# Fitting a minibinder to a bacterial RNA-binding protein

The site on this target, an RNA-binding protein from Gammaproteobacteria, poses a mixed chemical problem. Aliphatic and aromatic side chains lie among positively charged lysines and arginines, across helix, strand and loop. A binder has to cover the greasy surface without leaving polar groups cut off from both water and a partner.

Target sequence: MEVIKTLRPGDSGTKKLTERYGDRLVCVRYRKDEAKKRRYTTIELIVDEGPVDQNKLYRLSPEERSLSVGVYIAKGDLATRKLVIEAGGVYDRLADLWRLPLGKVVKMGMVERLRQG

Starting minibinder, 93 residues: GKAERDAKLVLQFVLHQFDDKQIKVVKKVARAFEKGDKKKFKKYLKKFLKNIRKVADEEIKDEGEKKQFIQEFKDLFSDKEFLKEFAKAILAQ

A model of the two together, with the target as the first chain:
Amino acid sequence: MEVIKTLRPGDSGTKKLTERYGDRLVCVRYRKDEAKKRRYTTIELIVDEGPVDQNKLYRLSPEERSLSVGVYIAKGDLATRKLVIEAGGVYDRLADLWRLPLGKVVKMGMVERLRQG
Amino acid sequence: GKAERDAKLVLQFVLHQFDDKQIKVVKKVARAFEKGDKKKFKKYLKKFLKNIRKVADEEIKDEGEKKQFIQEFKDLFSDKEFLKEFAKAILAQ
């Protein structure tokens, strides 16, 4: 079946479908089967959802998840420091970095804080 | 236990937040505690809490939260079990 047009929630023509399916509606697609002389309207729905396991997104091996890495925290960032300490982070004063397993850093969303040292 | 965990948390905070002179004050608090020198303990604890207040003044806007932050350190440094574990930890540095 050939996709002729894809519409997102909020596009002209999606009002009834958006009202019916709410936030689960991903898109509406118009399709054509020229051999059969038929047209179709199809939708994509979210049927299950949950938080993303960031270890799977980075495809870390057990060995990689266990690597001790360093994350940077500014001295005035009391909230981030508290989270890292609660996660078992250990401050490396010579490097000015907090040591954690890479798997935890990824899971906590702190990859942008990684530094070499 | 709780005292060991709290000592570890405070150690990590002090090592990150304080400069070398401020860490020397913390070590003096610990040494005064171990010797049972109440006069020096009170003196150096006062200097330590002044340094904690400076952190609170710089980083915490709400006066209620600031007072609570400082009070938590006062409460911890009044606990003998915490002080025993913390002195071991900071003097090993």

Every structure and outcome here is a model prediction, not an experimental result. The starting design has no reliably placed position on the target. Each mutant is made from the best design so far, the incumbent, and compared with it.

## Helix 1 and the target's helical face

The first mutant changes L to Y at position 9 and F to Y at position 13, with no predicted effect on binding. It does take up a defined position, with binder Y9 against target K82 and I85, and binder Y13 against target R81. Aromatic rings can lie along the hydrocarbon stems of lysine and arginine, but plausible contacts do not guarantee a gain. The starting design stays.

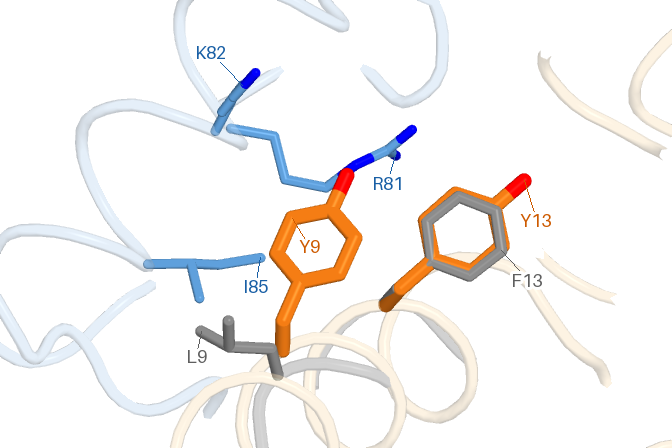
L to Y at position 9 and F to Y at position 13, with old side chains in gray, new ones in orange, and target R81, K82 and I85 in blue. The close-ups each come from a single predicted structure, whose polar contacts are dashed; the text counts only contacts that most of the models share.

Should the binder carry Q to D at position 12 and L to I at position 15, its affinity is expected to fall. Neither design settles convincingly on the target, so contacts cannot explain the loss. Aspartate and isoleucine both favor helices less than the residues they replace, which may matter in helix 1. The pair is dropped.

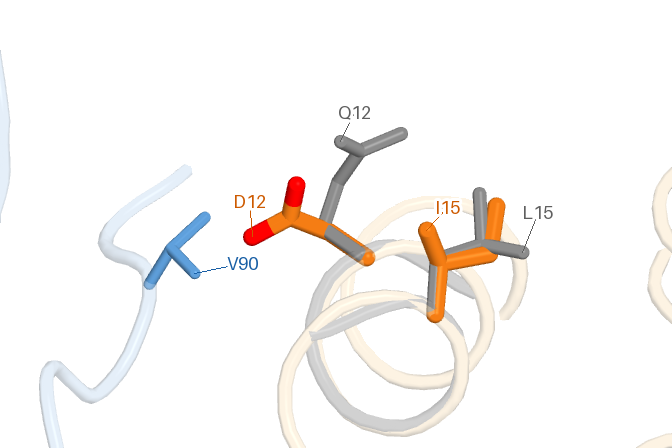
Q to D at position 12 and L to I at position 15 near target V90, with the old binder laid onto the new pose.

With F to M at position 13, the incumbent is predicted to be outperformed. The binder now has a defined pose, in which M13 rests against target R81. A flexible, unbranched side chain may fit beside the arginine more easily than a rigid ring. This mutant becomes the incumbent.

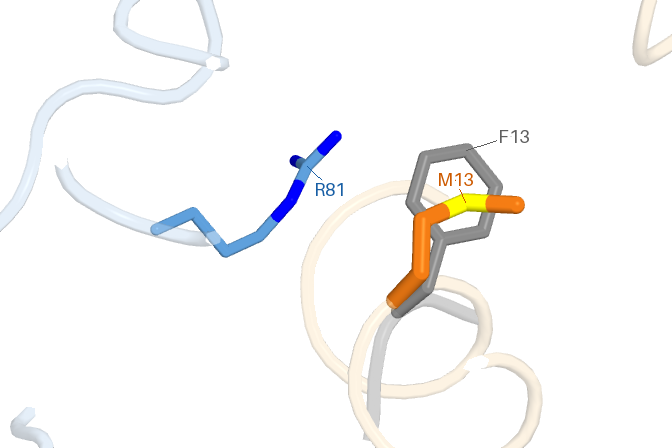
F to M at position 13, with target R81.

## Helix 3 and the target's loop-to-helix junction

The modelled complex bearing E to H at position 59 is likely tighter than the incumbent's. Both side chains reach from helix 3 to target G76 and L78, while elsewhere binder Q12 gains contact with target V90. Glycine and leucine offer no countercharge to a glutamate, so a largely neutral ring may be easier to bury there. H59 is carried forward.

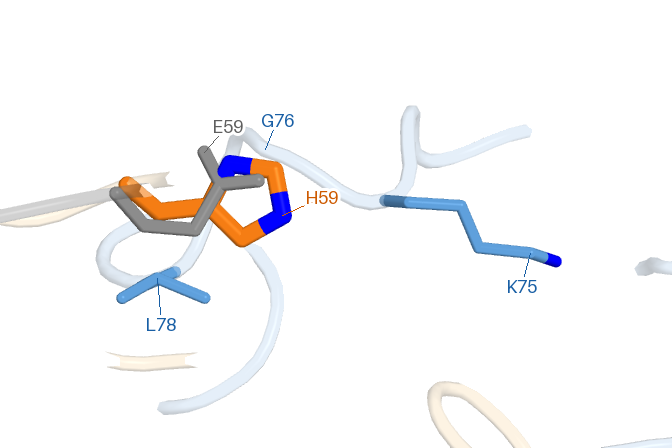
E to H at position 59, with target K75, G76 and L78.

## Helix 1, its following loop and the target's strands

After Q to A at position 12, the binder is predicted to hold the target more loosely. Binder Q12 lies against target I85, V90 and W98 and forms a hydrogen bond with the backbone of target Y91. Alanine keeps I85 and W98 but loses V90 and the hydrogen bond, presumably because it is too short. New contacts from binder M13 to target R81 and binder L15 to target R93 do not compensate, and Q12 stays.

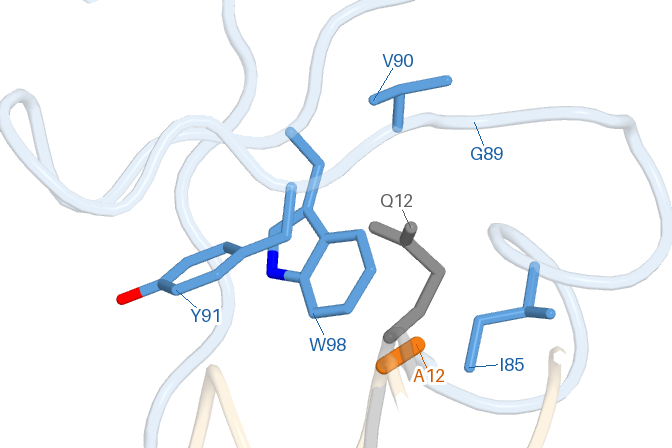
Q to A at position 12, with target I85, G89, V90, Y91 and W98.

In the computed complex, the mutant with Q to Y at position 12 and F to M at position 18 binds about as favorably as the incumbent. Binder Y12 keeps target I85, V90 and W98 and trades the hydrogen bond for packing against Y91. Binder M18 retains the backbone hydrogen bond that F18 makes to target R93. Binder M13 and L15 again pick up target R81 and R93, while binder H59 loses target L78.

Set beside alanine, tyrosine suggests that filling the space can stand in for the hydrogen bond, although the second mutation clouds that reading. Neither is kept.

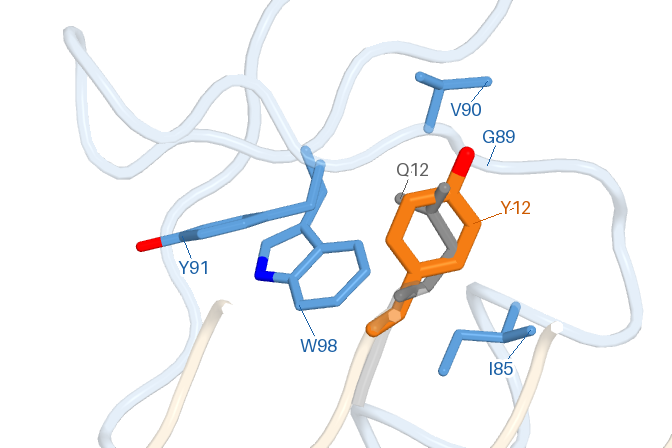
Q to Y at position 12, with target I85, G89, V90, Y91 and W98.

Next come F to I at position 18 and D to G at position 19, and the predicted call is sharply reduced binding. Binder residue 18 loses its backbone hydrogen bond to target R93, residue 19 still only grazes that arginine, and binder Q12 slips off target I85. A branched isoleucine or a flexible glycine could reshape the loop and so break a backbone bond, but their effects cannot be separated. Both are discarded.

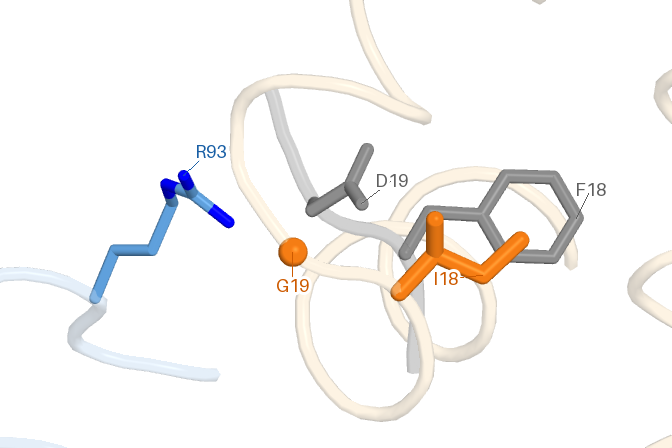
F to I at position 18 and D to G at position 19, with target R93.

Should the binder carry H to K at position 16, its predicted affinity falls steeply. Binder H16 nestles among target I73, K75, R81, Y91 and W98. It hydrogen-bonds to the I73 backbone and to R81, and its own backbone bonds to K75. With lysine, the binder can no longer be placed with confidence. The likely reason is that a flat ring able to donate and accept hydrogen bonds gives way to a floppy cation in already positive surroundings. H16 stays.

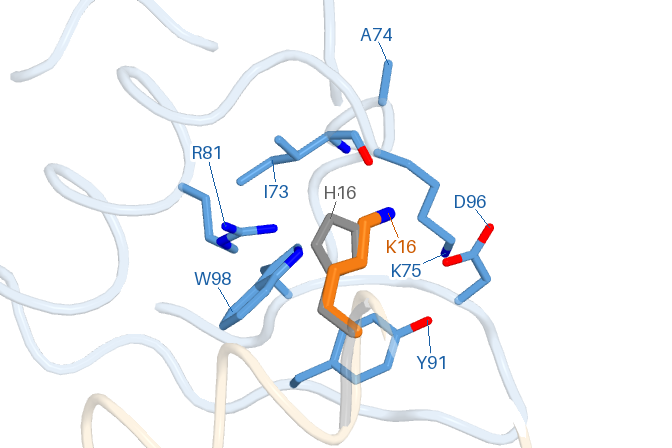
H to K at position 16, with the mutant laid onto the earlier design's pose beside target I73, K75, R81, Y91 and W98.

## The flanks at target I85 and R93

If L to Y at position 9 and K to R at position 66 go ahead, the incumbent is expected to be surpassed as a binder. Binder Y9 leans on target I85, as leucine does, and residue 66 in helix 4 has no lasting contact in either form. The ring may cover I85 better, but the contacts do not settle the cause. Y9 also appears in the earlier neutral pair and is never tested alone, so neither mutation earns sole credit. Both are carried forward.

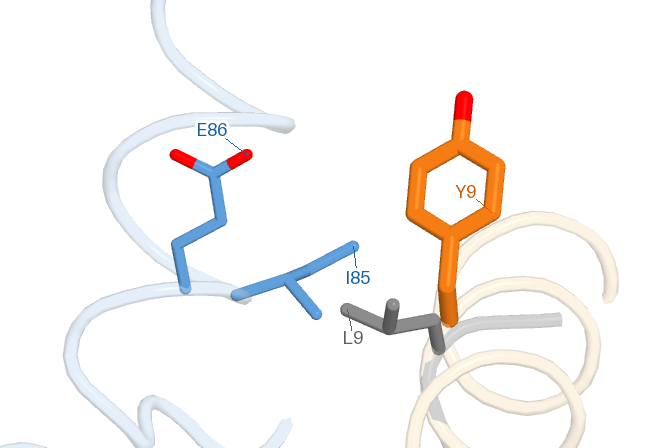
L to Y at position 9, with target I85 and E86.

The modelled complex with I to G at position 23 is likely looser than the incumbent's. Binder I23, in helix 2, only brushes target R93. Glycine loses that touch, and the backbone hydrogen bond from binder L15 to R93 disappears too. A bulky side chain here may brace the end of helix 1, supporting a bond made by another residue. The incumbent stands.

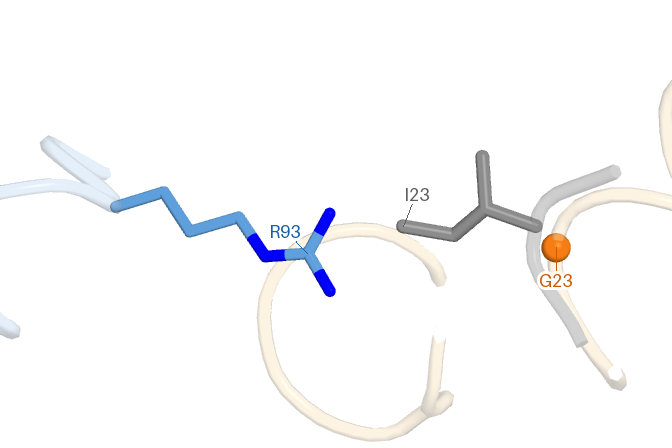
I to G at position 23, with target R93.

After K to N at position 8 and I to L at position 23, the binder is predicted to grip the target more tightly. Binder K8 skims target I85, G88 and G89, whereas N8 skims only I85. Binder L23 keeps the faint contact with target R93. These small differences do not explain the gain. Shedding a positive charge near a basic target could help, as could leucine's preference for helices. The double mutant becomes the incumbent.

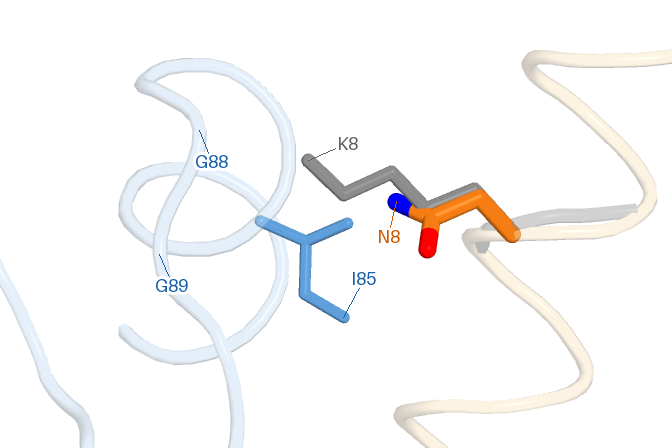
K to N at position 8, with target I85, G88 and G89.

## Binder helices 3, 4 and 5

In the computed complex, the mutant with K to E at position 80 binds about as favorably as the incumbent. This helix 5 position makes no persistent contact with either charge, which probably explains the tie. The mutation is not kept.

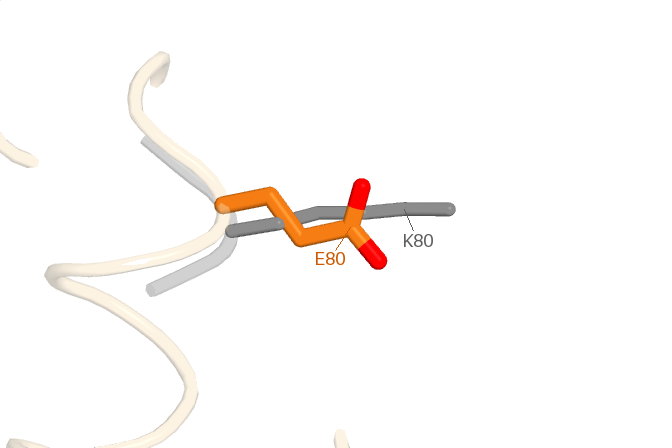
K to E at position 80, with no target residue close enough to draw.

For K to E at position 38, the predicted call is essentially unchanged binding. Neither side chain engages the target from this part of helix 3. Making the binder more negative at a distance seems to offer little, even against a basic site, and K38 stays.

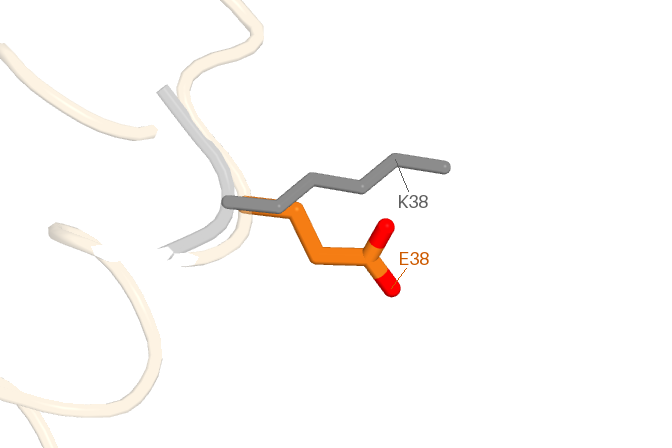
K to E at position 38, with no target residue near enough to show.

Should the binder carry S to K at position 78, its affinity is expected to hold steady. Serine and lysine alike lack a stable target contact from helix 4, so a remote positive charge appears to matter just as little. The incumbent is unchanged.

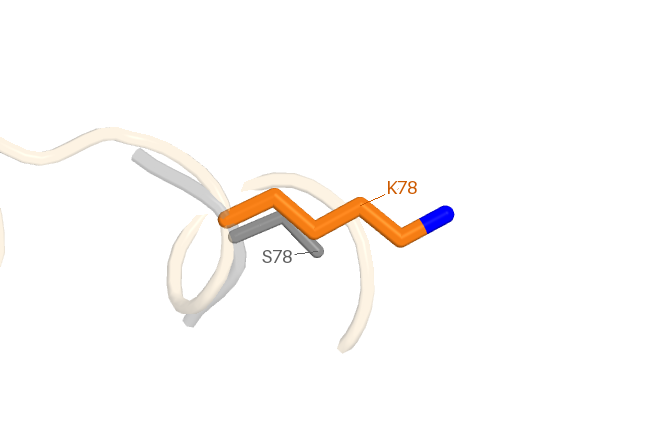
S to K at position 78, with no target residue within drawing range.

## The turn between helices 1 and 2

With V to S at position 14 and K to E at position 80, the incumbent is predicted to be matched. Binder residue 14 only grazes target R93 before and after, and residue 80 remains out of contact. Since E80 is neutral alone, serine at position 14 seems to be tolerated too. Neither is adopted.

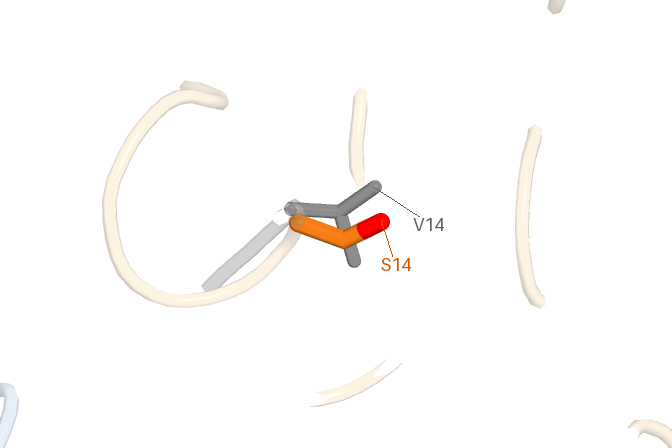
V to S at position 14, with target R93.

The modelled complex bearing D to E at position 20 is likely no tighter or looser than the incumbent's. Either acid forms a salt bridge from helix 2 to target R93, whose flexible side chain can presumably accommodate the extra methylene. D20 stays.

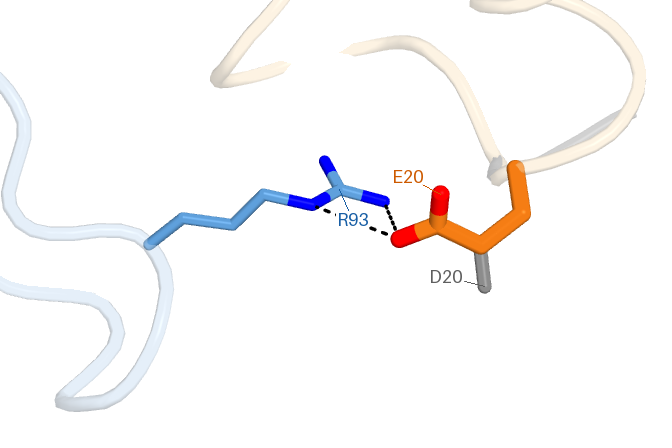
D to E at position 20, with target R93.

After L to I at position 15 and L to A at position 23, the binder is predicted to hold on far more loosely. Binder residue 15 gives up its backbone hydrogen bond to target R93 and rests against target Y91 instead. Binder A23 no longer reaches R93, and binder F18 loses its backbone bond to it as well.

New packing appears, from binder Y9 to target K82 and from binder V55 and F69 to target L78, but it does not offset the loss. As with glycine, a small residue at position 23 may leave the turn unsupported. I15, also present in an earlier losing pair, may share the blame. Both are rejected.

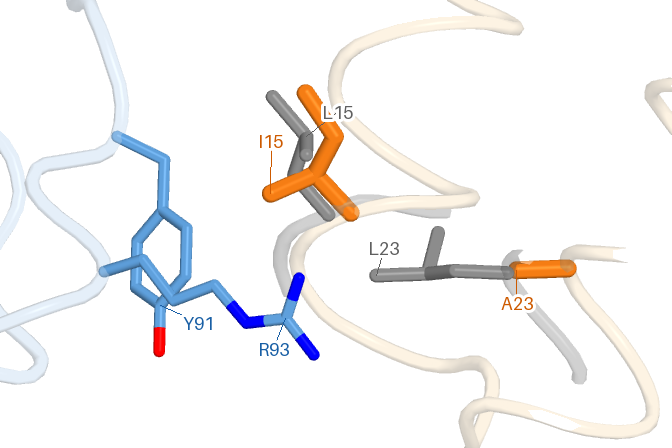
L to I at position 15 and L to A at position 23, with target Y91 and R93.

In the computed complex, the mutant with D to N at position 19 binds about as well as the incumbent. Both loop residues make only glancing contact with target R93, so the charge seems dispensable. An acid near an arginine does not necessarily form a salt bridge. D19 stays.

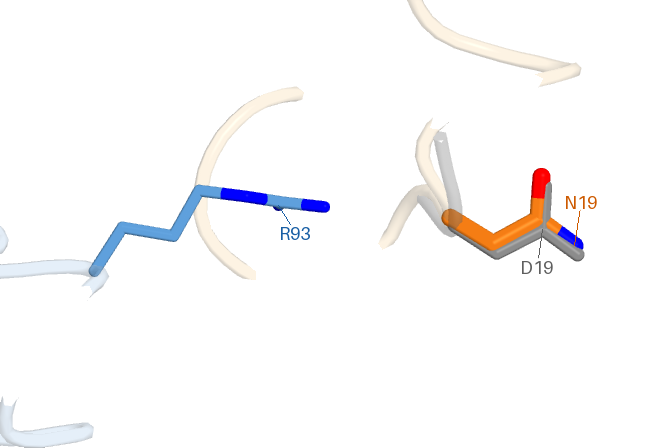
D to N at position 19, with target R93.

## The whole interface

The best design is the incumbent established by K to N at position 8 and I to L at position 23. It also carries L to Y at position 9, F to M at position 13, E to H at position 59 and K to R at position 66. It is predicted to bind far better than the starting design, with a confidently modelled interface.

Final sequence: GKAERDANYVLQMVLHQFDDKQLKVVKKVARAFEKGDKKKFKKYLKKFLKNIRKVADEHIKDEGERKQFIQEFKDLFSDKEFLKEFAKAILAQ

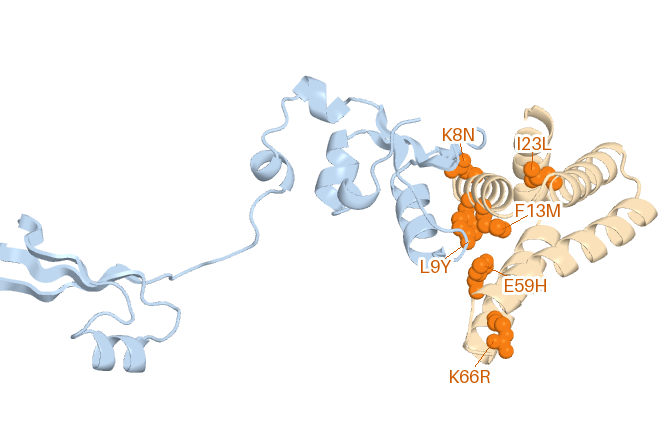
The final complex, with the target in pale blue, the binder in pale orange and side chains that differ from the start as orange spheres.

The predictions favor a binder centered on H16, whose ring combines packing and hydrogen bonding among target I73, K75, R81, Y91 and W98. Binder Q17 adds hydrogen bonds to target R81 and the K75 backbone. Position 12 favors a side chain long enough to reach along the target's strand, and Y9 covers target I85. Methionine is preferred to phenylalanine at position 13, although it is not among the final contacts. At the edge, histidine is preferred to glutamate at position 59, where it ends up against target K75 and G76, while binder I60 covers target L78.

Target R93 is best met by the backbones of binder L15 and F18 and an acid of either length at position 20, apparently supported by a bulky aliphatic residue at position 23. The predictions disfavor lysine at position 16, alanine at position 12 and glycine at position 23, along with the pairs D12 with I15, I18 with G19, and I15 with A23. Charge changes at positions 38, 78 and 80 bring no predicted benefit.